Researcher: The target is the bacterial sulfur carrier protein ThiS: MIRVNDKFTVRWRPGMTIRDLLNELKFTFPRLVIAVNGEVIPRDDWETYELQDGDEVKVIHMTAGG

The starting binder is an antibody Fv: VH: QVQLVQSGAEVKKPGSSVKVSCKASGGTSNIPAISWVRQAPGQGLEWMGWINSLVGYINYAQKFQGRVIITADESSNTAYMELNSLKSEDTAVYYCAKLPEAYSSSSSSDPDSDYDIWGQGTMVTVSS VL: DIVLTQTPLSLPVSLGDQASISCRSSQSVEIKPGLNVLHWYLQKPGQSPKLLIYKASNRASGVPDRFSGSGSGTDFTLKISRVEAEDLGVYFCSQHDFRYPMTFGAGTKLELK

Backbone model:
Amino acid sequence: MIRVNDKFTVRWRPGMTIRDLLNELKFTFPRLVIAVNGEVIPRDDWETYELQDGDEVKVIHMTAGG
Amino acid sequence: QVQLVQSGAEVKKPGSSVKVSCKASGGTSNIPAISWVRQAPGQGLEWMGWINSLVGYINYAQKFQGRVIITADESSNTAYMELNSLKSEDTAVYYCAKLPEAYSSSSSSDPDSDYDIWGQGTMVTVSS
Amino acid sequence: DIVLTQTPLSLPVSLGDQASISCRSSQSVEIKPGLNVLHWYLQKPGQSPKLLIYKASNRASGVPDRFSGSGSGTDFTLKISRVEAEDLGVYFCSQHDFRYPMTFGAGTKLELK
Repeated sequence: MIRVNDKFTVRWRPGMTIRDLLNELKFTFPRLVIAVNGEVIPRDDWETYELQDGDEVKVIHMTAGG
Repeated sequence: QVQLVQSGAEVKKPGSSVKVSCKASGGTSNIPAISWVRQAPGQGLEWMGWINSLVGYINYAQKFQGRVIITADESSNTAYMELNSLKSEDTAVYYCAKLPEAYSSSSSSDPDSDYDIWGQGTMVTVSS
Repeated sequence: DIVLTQTPLSLPVSLGDQASISCRSSQSVEIKPGLNVLHWYLQKPGQSPKLLIYKASNRASGVPDRFSGSGSGTDFTLKISRVEAEDLGVYFCSQHDFRYPMTFGAGTKLELK
């Protein structure tokens, strides 16, 4: 299970990427910051970063003005 | 130059608590990710945990879980580490540090992440 | 936890010698192709540790080119081509694959014969 924003969980599967997680959660915001276990993962790595079972993910939507 | 300045040395009795401060000053002075590392006399380095206040994440080494509390006060650019139920084996120098990030920004407007900053260390002596 | 094993634990040298220190991790610290979260620090007596090499092979700012790091995955090496007096102290490897707790090697004391 992946814990997201301390609120809900998503089923983990081998090979599940950050992009896969965002697709399941239907997060399409243009200015997201994603951290896995406290480490910010750049957008360029979302397609290849494979999540592990038990990971804690923070999805932060950056609003206008930064 | 950003610096991490820690609170002064402390002498404590077994069973008491200590709270060490770590203030970021100079430069931009906003360092959201701070690790705490201790070193007993003549021993190696031991990671205690870290806080990344930018993303609201705190993690503790299992050895210290339940005894350590790591916090940050963004308004004062200060991180804190509190260690409870002190024992003589907790006698050590306690460091706060900004350490290299696993994923670095390649942006020229944010040239950090590939360096370290260590506080000067805080000696905590626990004696009966 | 990822265990880092350093060898040797003590390395006596003469000034001008080449020195080589090994760090072996219990599992790969290569978190993506070409990115190894293995770092080297020097701690001189009475001082805080100071970064020498980050991400296996990159010299930190101000570190002389006589220091070099190599390796990937589980096996890493720090080399000093010509030891100078200012290089004496204790060398630590570290890793922070943030999926796991950060860990340090036990240290290698570089000292005069």

Where do they meet?

Modeller: Around target residues 33 to 62, a surface of strands, loops and a short helix with many acidic side chains. The heavy chain (HC) covers target G38 with its CDR-H2 loop and E39 with CDR-H3, while the light chain (LC) reaches target D45, Y49 and Q52. Numbering is sequential along each chain, and residues labelled HC or LC are the binder's. All structures and binding outcomes here are computed, not measured.

Researcher: With that design as the baseline, should I expect LC R99Q to boost binding?

Modeller: No, expect a decline. The arginine in CDR-L3 rests against target Q52, and the glutamine variant has no reliable pose. Losing a positive charge near the target's acidic residues may be the cost.

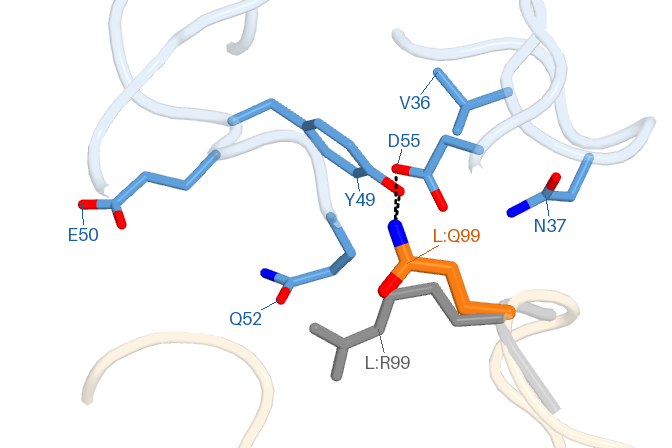
LC R99Q near target Y49, Q52 and D55, with the old side chain gray, the new one orange and the target's residues blue. The close-ups each come from a single predicted structure, whose polar contacts are dashed; only those that persist from model to model count as bonds in the text.

Researcher: Do HC G56I, Y57E and A102G together sacrifice binding strength?

Modeller: Yes, predicted strength is sacrificed. HC Y57 lies against target N37, G38 and E56, where a glutamate could be repelled. HC G56 skims target K58, and HC A102 packs against target E39 and hydrogen-bonds to it through the backbone. The variant's placement is uncertain, and no single replacement can be blamed.

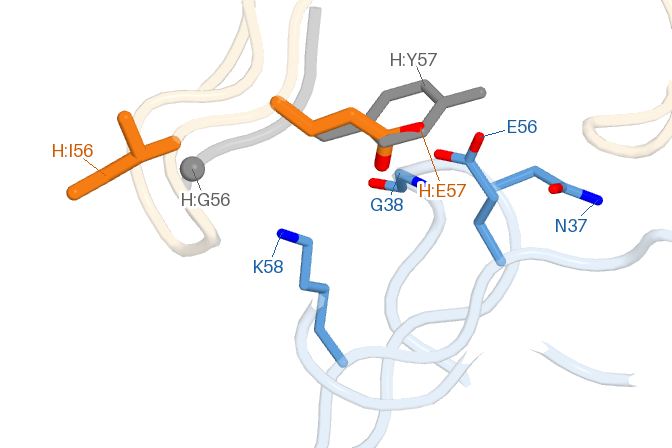
HC Y57E and G56I, laid onto the earlier pose, near target N37, G38, E56 and K58.

Researcher: How would you classify HC N52D and G56A with LC F98M?

Modeller: As affinity-reducing in the prediction, with no dependable pose. HC N52 hydrogen-bonds to the backbone of target G38, and aspartate lacks its amide donor. HC G56A adds a methyl near target K58, and LC F98M removes a ring from target V36, E39, I41 and Y49. Any of these could contribute.

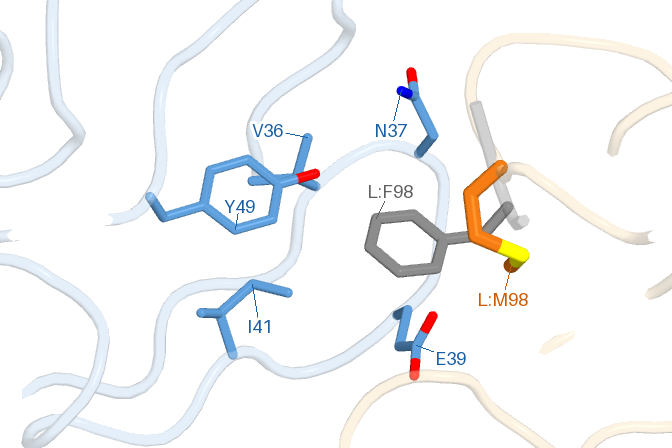
LC F98M near target V36, E39, I41 and Y49.

Researcher: Do HC L54F and Y57K with LC R99L undermine what the baseline does well?

Modeller: Yes, they are predicted to undermine it severely. HC L54 only grazes target I60, but the other replacements remove the ring over target N37 and G38 and the arginine at target Q52. Those losses may add up, though there is no trustworthy pose to show it.

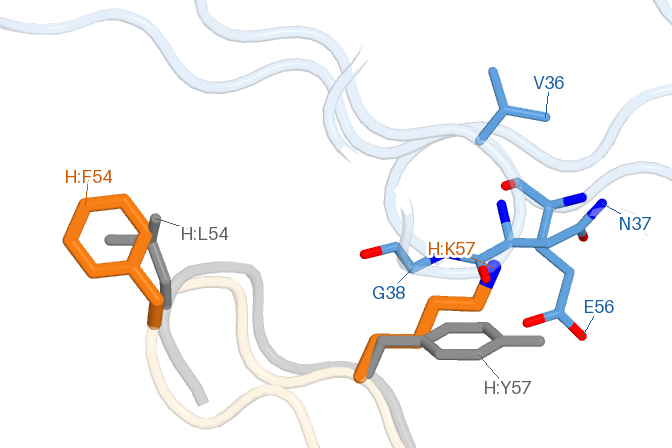
HC Y57K and L54F, laid onto the earlier pose, near target N37, G38 and E56.

Researcher: Should I expect a boost from HC W50D, N52Y and G56E?

Modeller: No, a decline is likely, and the pose is unresolved. HC W50 covers target G38 and HC N52 bonds to its backbone, so both contacts are at risk. Two added carboxylates may also suit this acidic surface poorly.

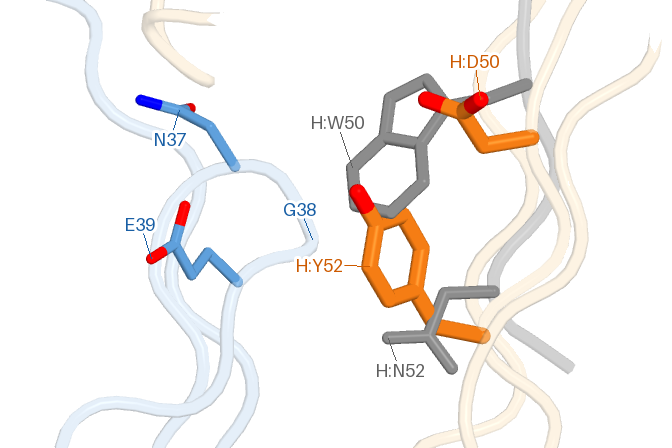
HC N52Y and W50D near target N37, G38 and E39.

Researcher: Do HC N52I and Y57I cost binding strength?

Modeller: Yes, computed strength falls, and the variant finds no clear position. Isoleucine can offer neither the asparagine's hydrogen bond to target G38 nor the tyrosine's flat face.

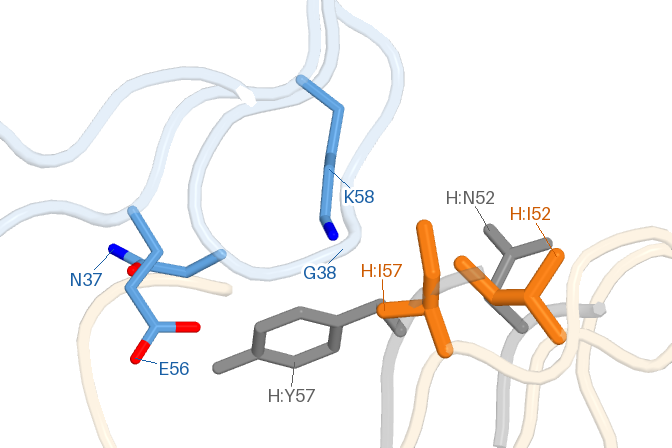
HC Y57I and N52I, laid onto the earlier pose, near target N37, G38 and E56.

Researcher: Classify HC N52G, Y57D and Y103F.

Modeller: Strongly affinity-reducing, as modelled, with no credible pose. The first two strip side-chain contacts from target G38 and put an acid near target E56. The third keeps the ring that lies along target E39, I41, P42, D45 and Y49, so it looks mildest, although it isn't isolated.

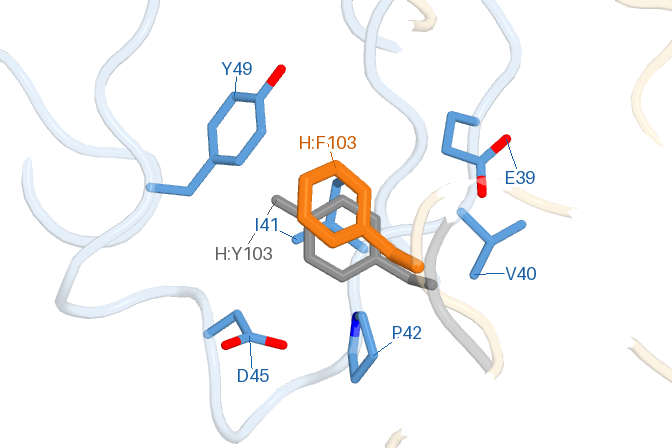
HC Y103F, laid onto the earlier pose, near target E39, I41, P42, D45 and Y49.

Researcher: Does HC Y57L alone undermine the baseline?

Modeller: Yes, it weakens predicted binding and leaves the pose in doubt. Hydrophobicity alone is apparently insufficient here. Target G38 has no side chain, and its exposed backbone probably suits a flat ring better than a branched leucine. The starting design remains the baseline.

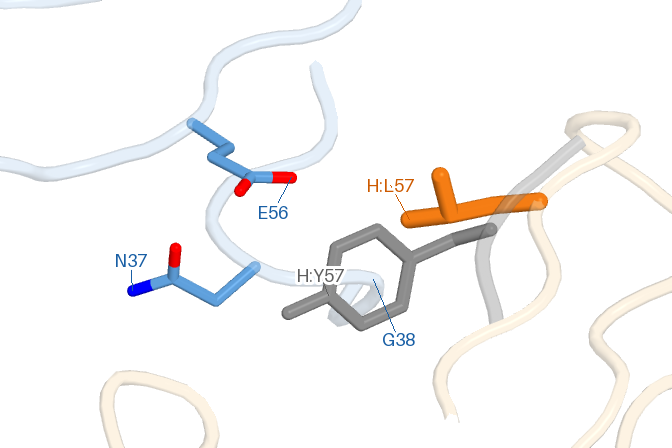
HC Y57L near target N37, G38 and E56.

Researcher: Should I expect HC E101K to boost binding?

Modeller: Yes, a boost is likely, and this becomes the baseline. Both side chains only brush target E39, so I infer that the gain comes from turning a repelling charge into an attracting one. Elsewhere, HC S106 gains a hydrogen bond to target D44, and LC F98 leaves target V36.

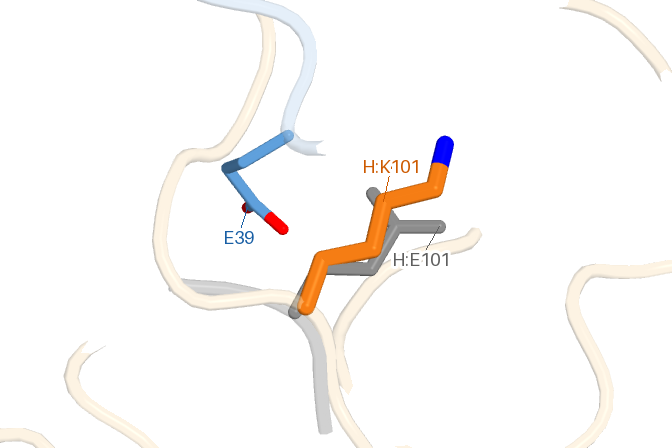
HC E101K beside target E39.

Researcher: Do HC A33L and K101G with LC D97N sacrifice strength?

Modeller: Yes, predicted strength drops. The new leucine hardly reaches target G38, the glycine loses touch with target E39, and LC 97 makes no lasting contact either way. LC R99 gains bonds to target Y49 and D55, but HC A102 loses its packing and HC S106 its hydrogen bond. Removing the lysine is a plausible cause among the three.

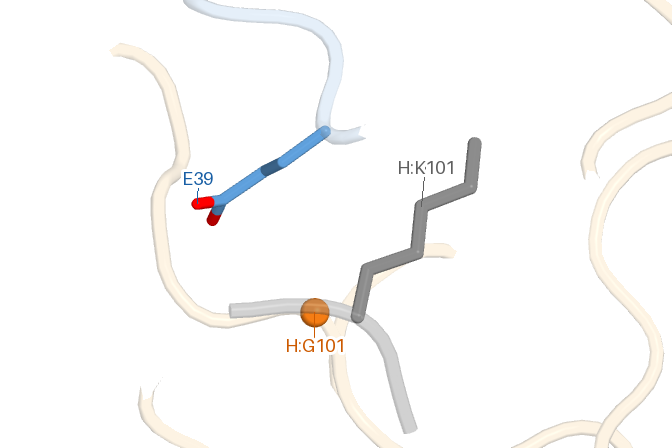
HC K101G beside target E39.

Researcher: How does HC L54F classify on its own?

Modeller: Neutral in the prediction, so the baseline stays. The leucine skims target I60, whereas the ring settles against target M62. LC F98 regains target V36 while HC Y103 stops packing against target E39, so gains and losses may cancel.

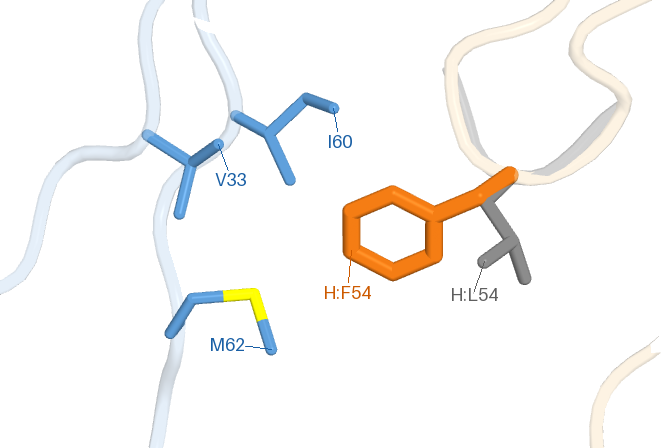
HC L54F near target V33, I60 and M62.

Researcher: Do HC Y57H, A102D and S105V undermine the baseline?

Modeller: Yes, modelled binding suffers, with no firm pose. Histidine shrinks the ring over target G38, aspartate brings a like charge to target E39, and valine replaces a serine that grazes target P42. Their separate effects are unknown.

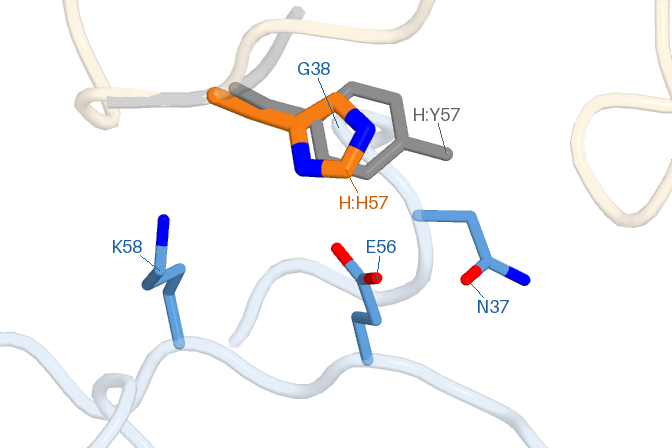
HC Y57H near target N37, G38 and E56.

Researcher: Should I expect LC R99K to boost binding?

Modeller: No, expect essentially no change, and the baseline stands. Lysine still lies against target Q52, although HC A102 and Y103 lose packing on target E39 and HC S106 loses its bond to D44. Since glutamine fares worse, a long, positive side chain seems to be what counts.

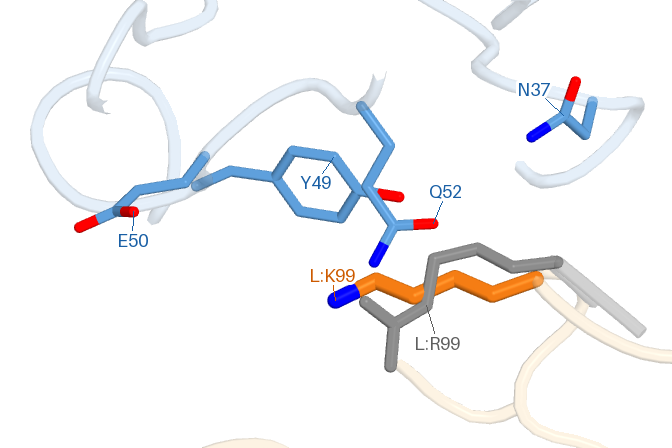
LC R99K near target Y49, E50 and Q52.

Researcher: Do HC W50Y and G56Y sacrifice strength?

Modeller: No, predicted strength improves, and both enter the baseline. HC Y50 still covers target G38 and adds a hydrogen bond to its backbone. HC 56 trades the glycine's backbone bond to target K58 for ring packing against I60. LC R99 gains a hydrogen bond to target Q52, while the same three CDR-H3 contacts as in the previous round disappear. Either tyrosine could be responsible.

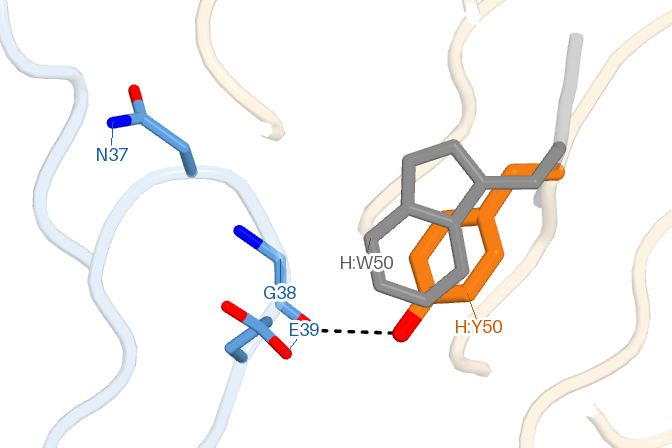
HC W50Y near target N37, G38 and E39.

Researcher: Classify HC Y50W with L54F.

Modeller: Affinity-reducing, by prediction. Tryptophan keeps the packing on target G38 but loses the hydrogen bond. HC 54 goes from grazing target V40 to resting on V33, HC A102 regains packing on target E39, and LC K32 forms a salt bridge with target D45. As HC L54F alone is neutral in an earlier round, I suspect the lost hydroxyl.

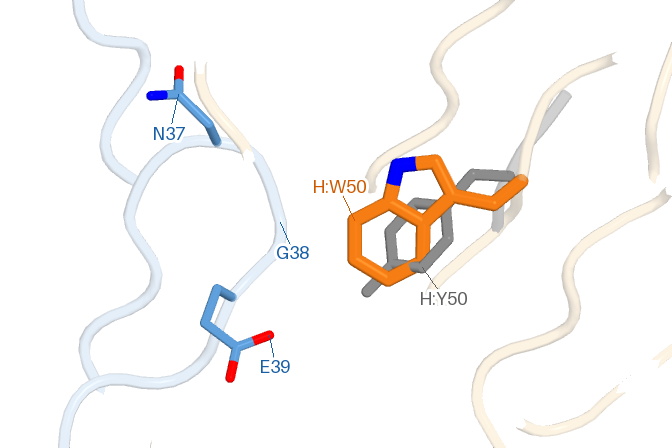
HC Y50W near target N37, G38 and E39.

Researcher: Do HC L54I and Y103F undermine the baseline?

Modeller: No, the variant is predicted to keep pace, without displacing it. The isoleucine just brushes target I60. The phenylalanine loses the hydrogen bond to target D45 but keeps the ring's packing and adds target E39. HC N52, HC A102 and LC R99 lose hydrogen bonds, perhaps offset by new contacts from HC Y57 and LC F98 to target N37 and from LC K32 to target D45.

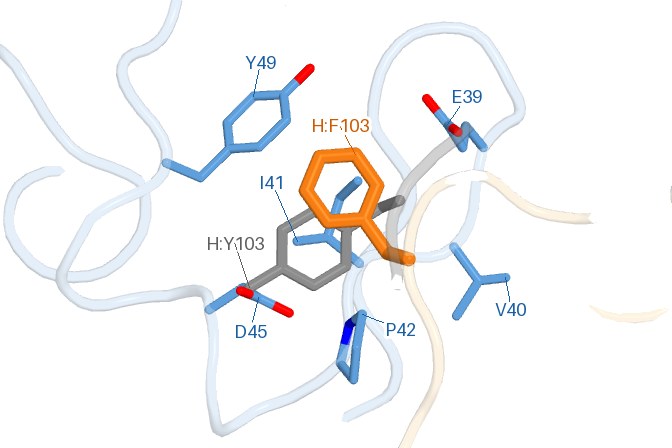
HC Y103F near target I41, P42, D45 and Y49, with the old binder laid onto the new pose.

Researcher: Should I expect a boost from HC L54F and S109D with LC F98M?

Modeller: Yes, a boost is likely, and all three are kept. HC F54 now packs against target V33 and V40, where leucine only skims V40. LC M98 keeps the contact with target E39, and HC K101 now packs there too. HC 109 has no stable contact before or after, so the contacts don't explain any role it has. HC L54F is no gain in earlier rounds, so the credit stays with the combination.

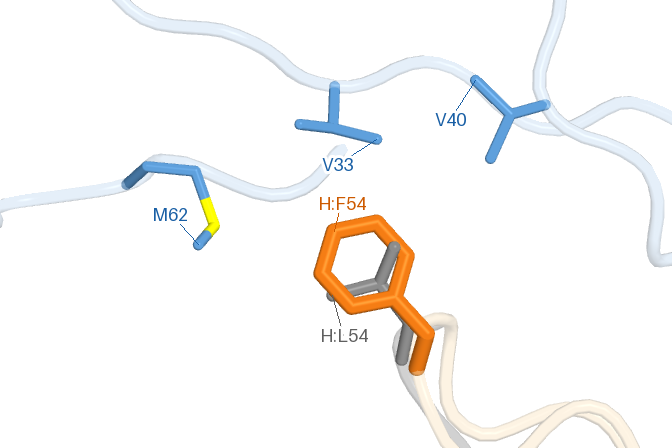
HC L54F near target V33, V40 and M62.

Researcher: Which design is best overall?

Modeller: That one, with HC W50Y, L54F, G56Y, E101K and S109D plus LC F98M. It has a confidently modelled interface and is predicted to bind far better than the start.

Its sequence is: VH: QVQLVQSGAEVKKPGSSVKVSCKASGGTSNIPAISWVRQAPGQGLEWMGYINSFVYYINYAQKFQGRVIITADESSNTAYMELNSLKSEDTAVYYCAKLPKAYSSSSSDDPDSDYDIWGQGTMVTVSS VL: DIVLTQTPLSLPVSLGDQASISCRSSQSVEIKPGLNVLHWYLQKPGQSPKLLIYKASNRASGVPDRFSGSGSGTDFTLKISRVEAEDLGVYFCSQHDMRYPMTFGAGTKLELK

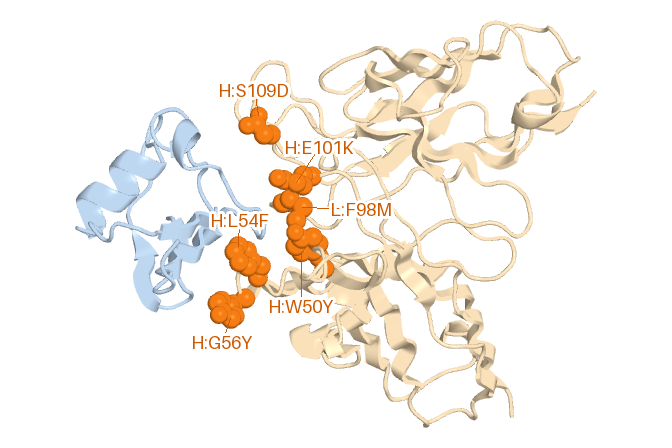
The final complex, with the target pale blue, the binder pale orange and side chains that differ from the start as orange spheres.

Researcher: What does this target want from a binder?

Modeller: The predictions favor surrounding target G38 with flat rings and hydrogen-bond donors: tyrosines at HC 50 and 57 and asparagine at HC 52. Beside them, HC F54, V55 and Y56 cover the target's hydrophobic V33, A35, V40 and I60, though neither added ring is shown to help alone. They also favor lysine at HC 101 by target E39, an aromatic at HC 103 along target I41 and Y49, and arginine or lysine at LC 99 by target Q52.

They argue against leucine at HC 57, glutamine at LC 99 and an acid at HC 101. Less certainly, since these come only in combinations, they disfavor replacing HC N52 or placing other acids against the target's G38 and E39.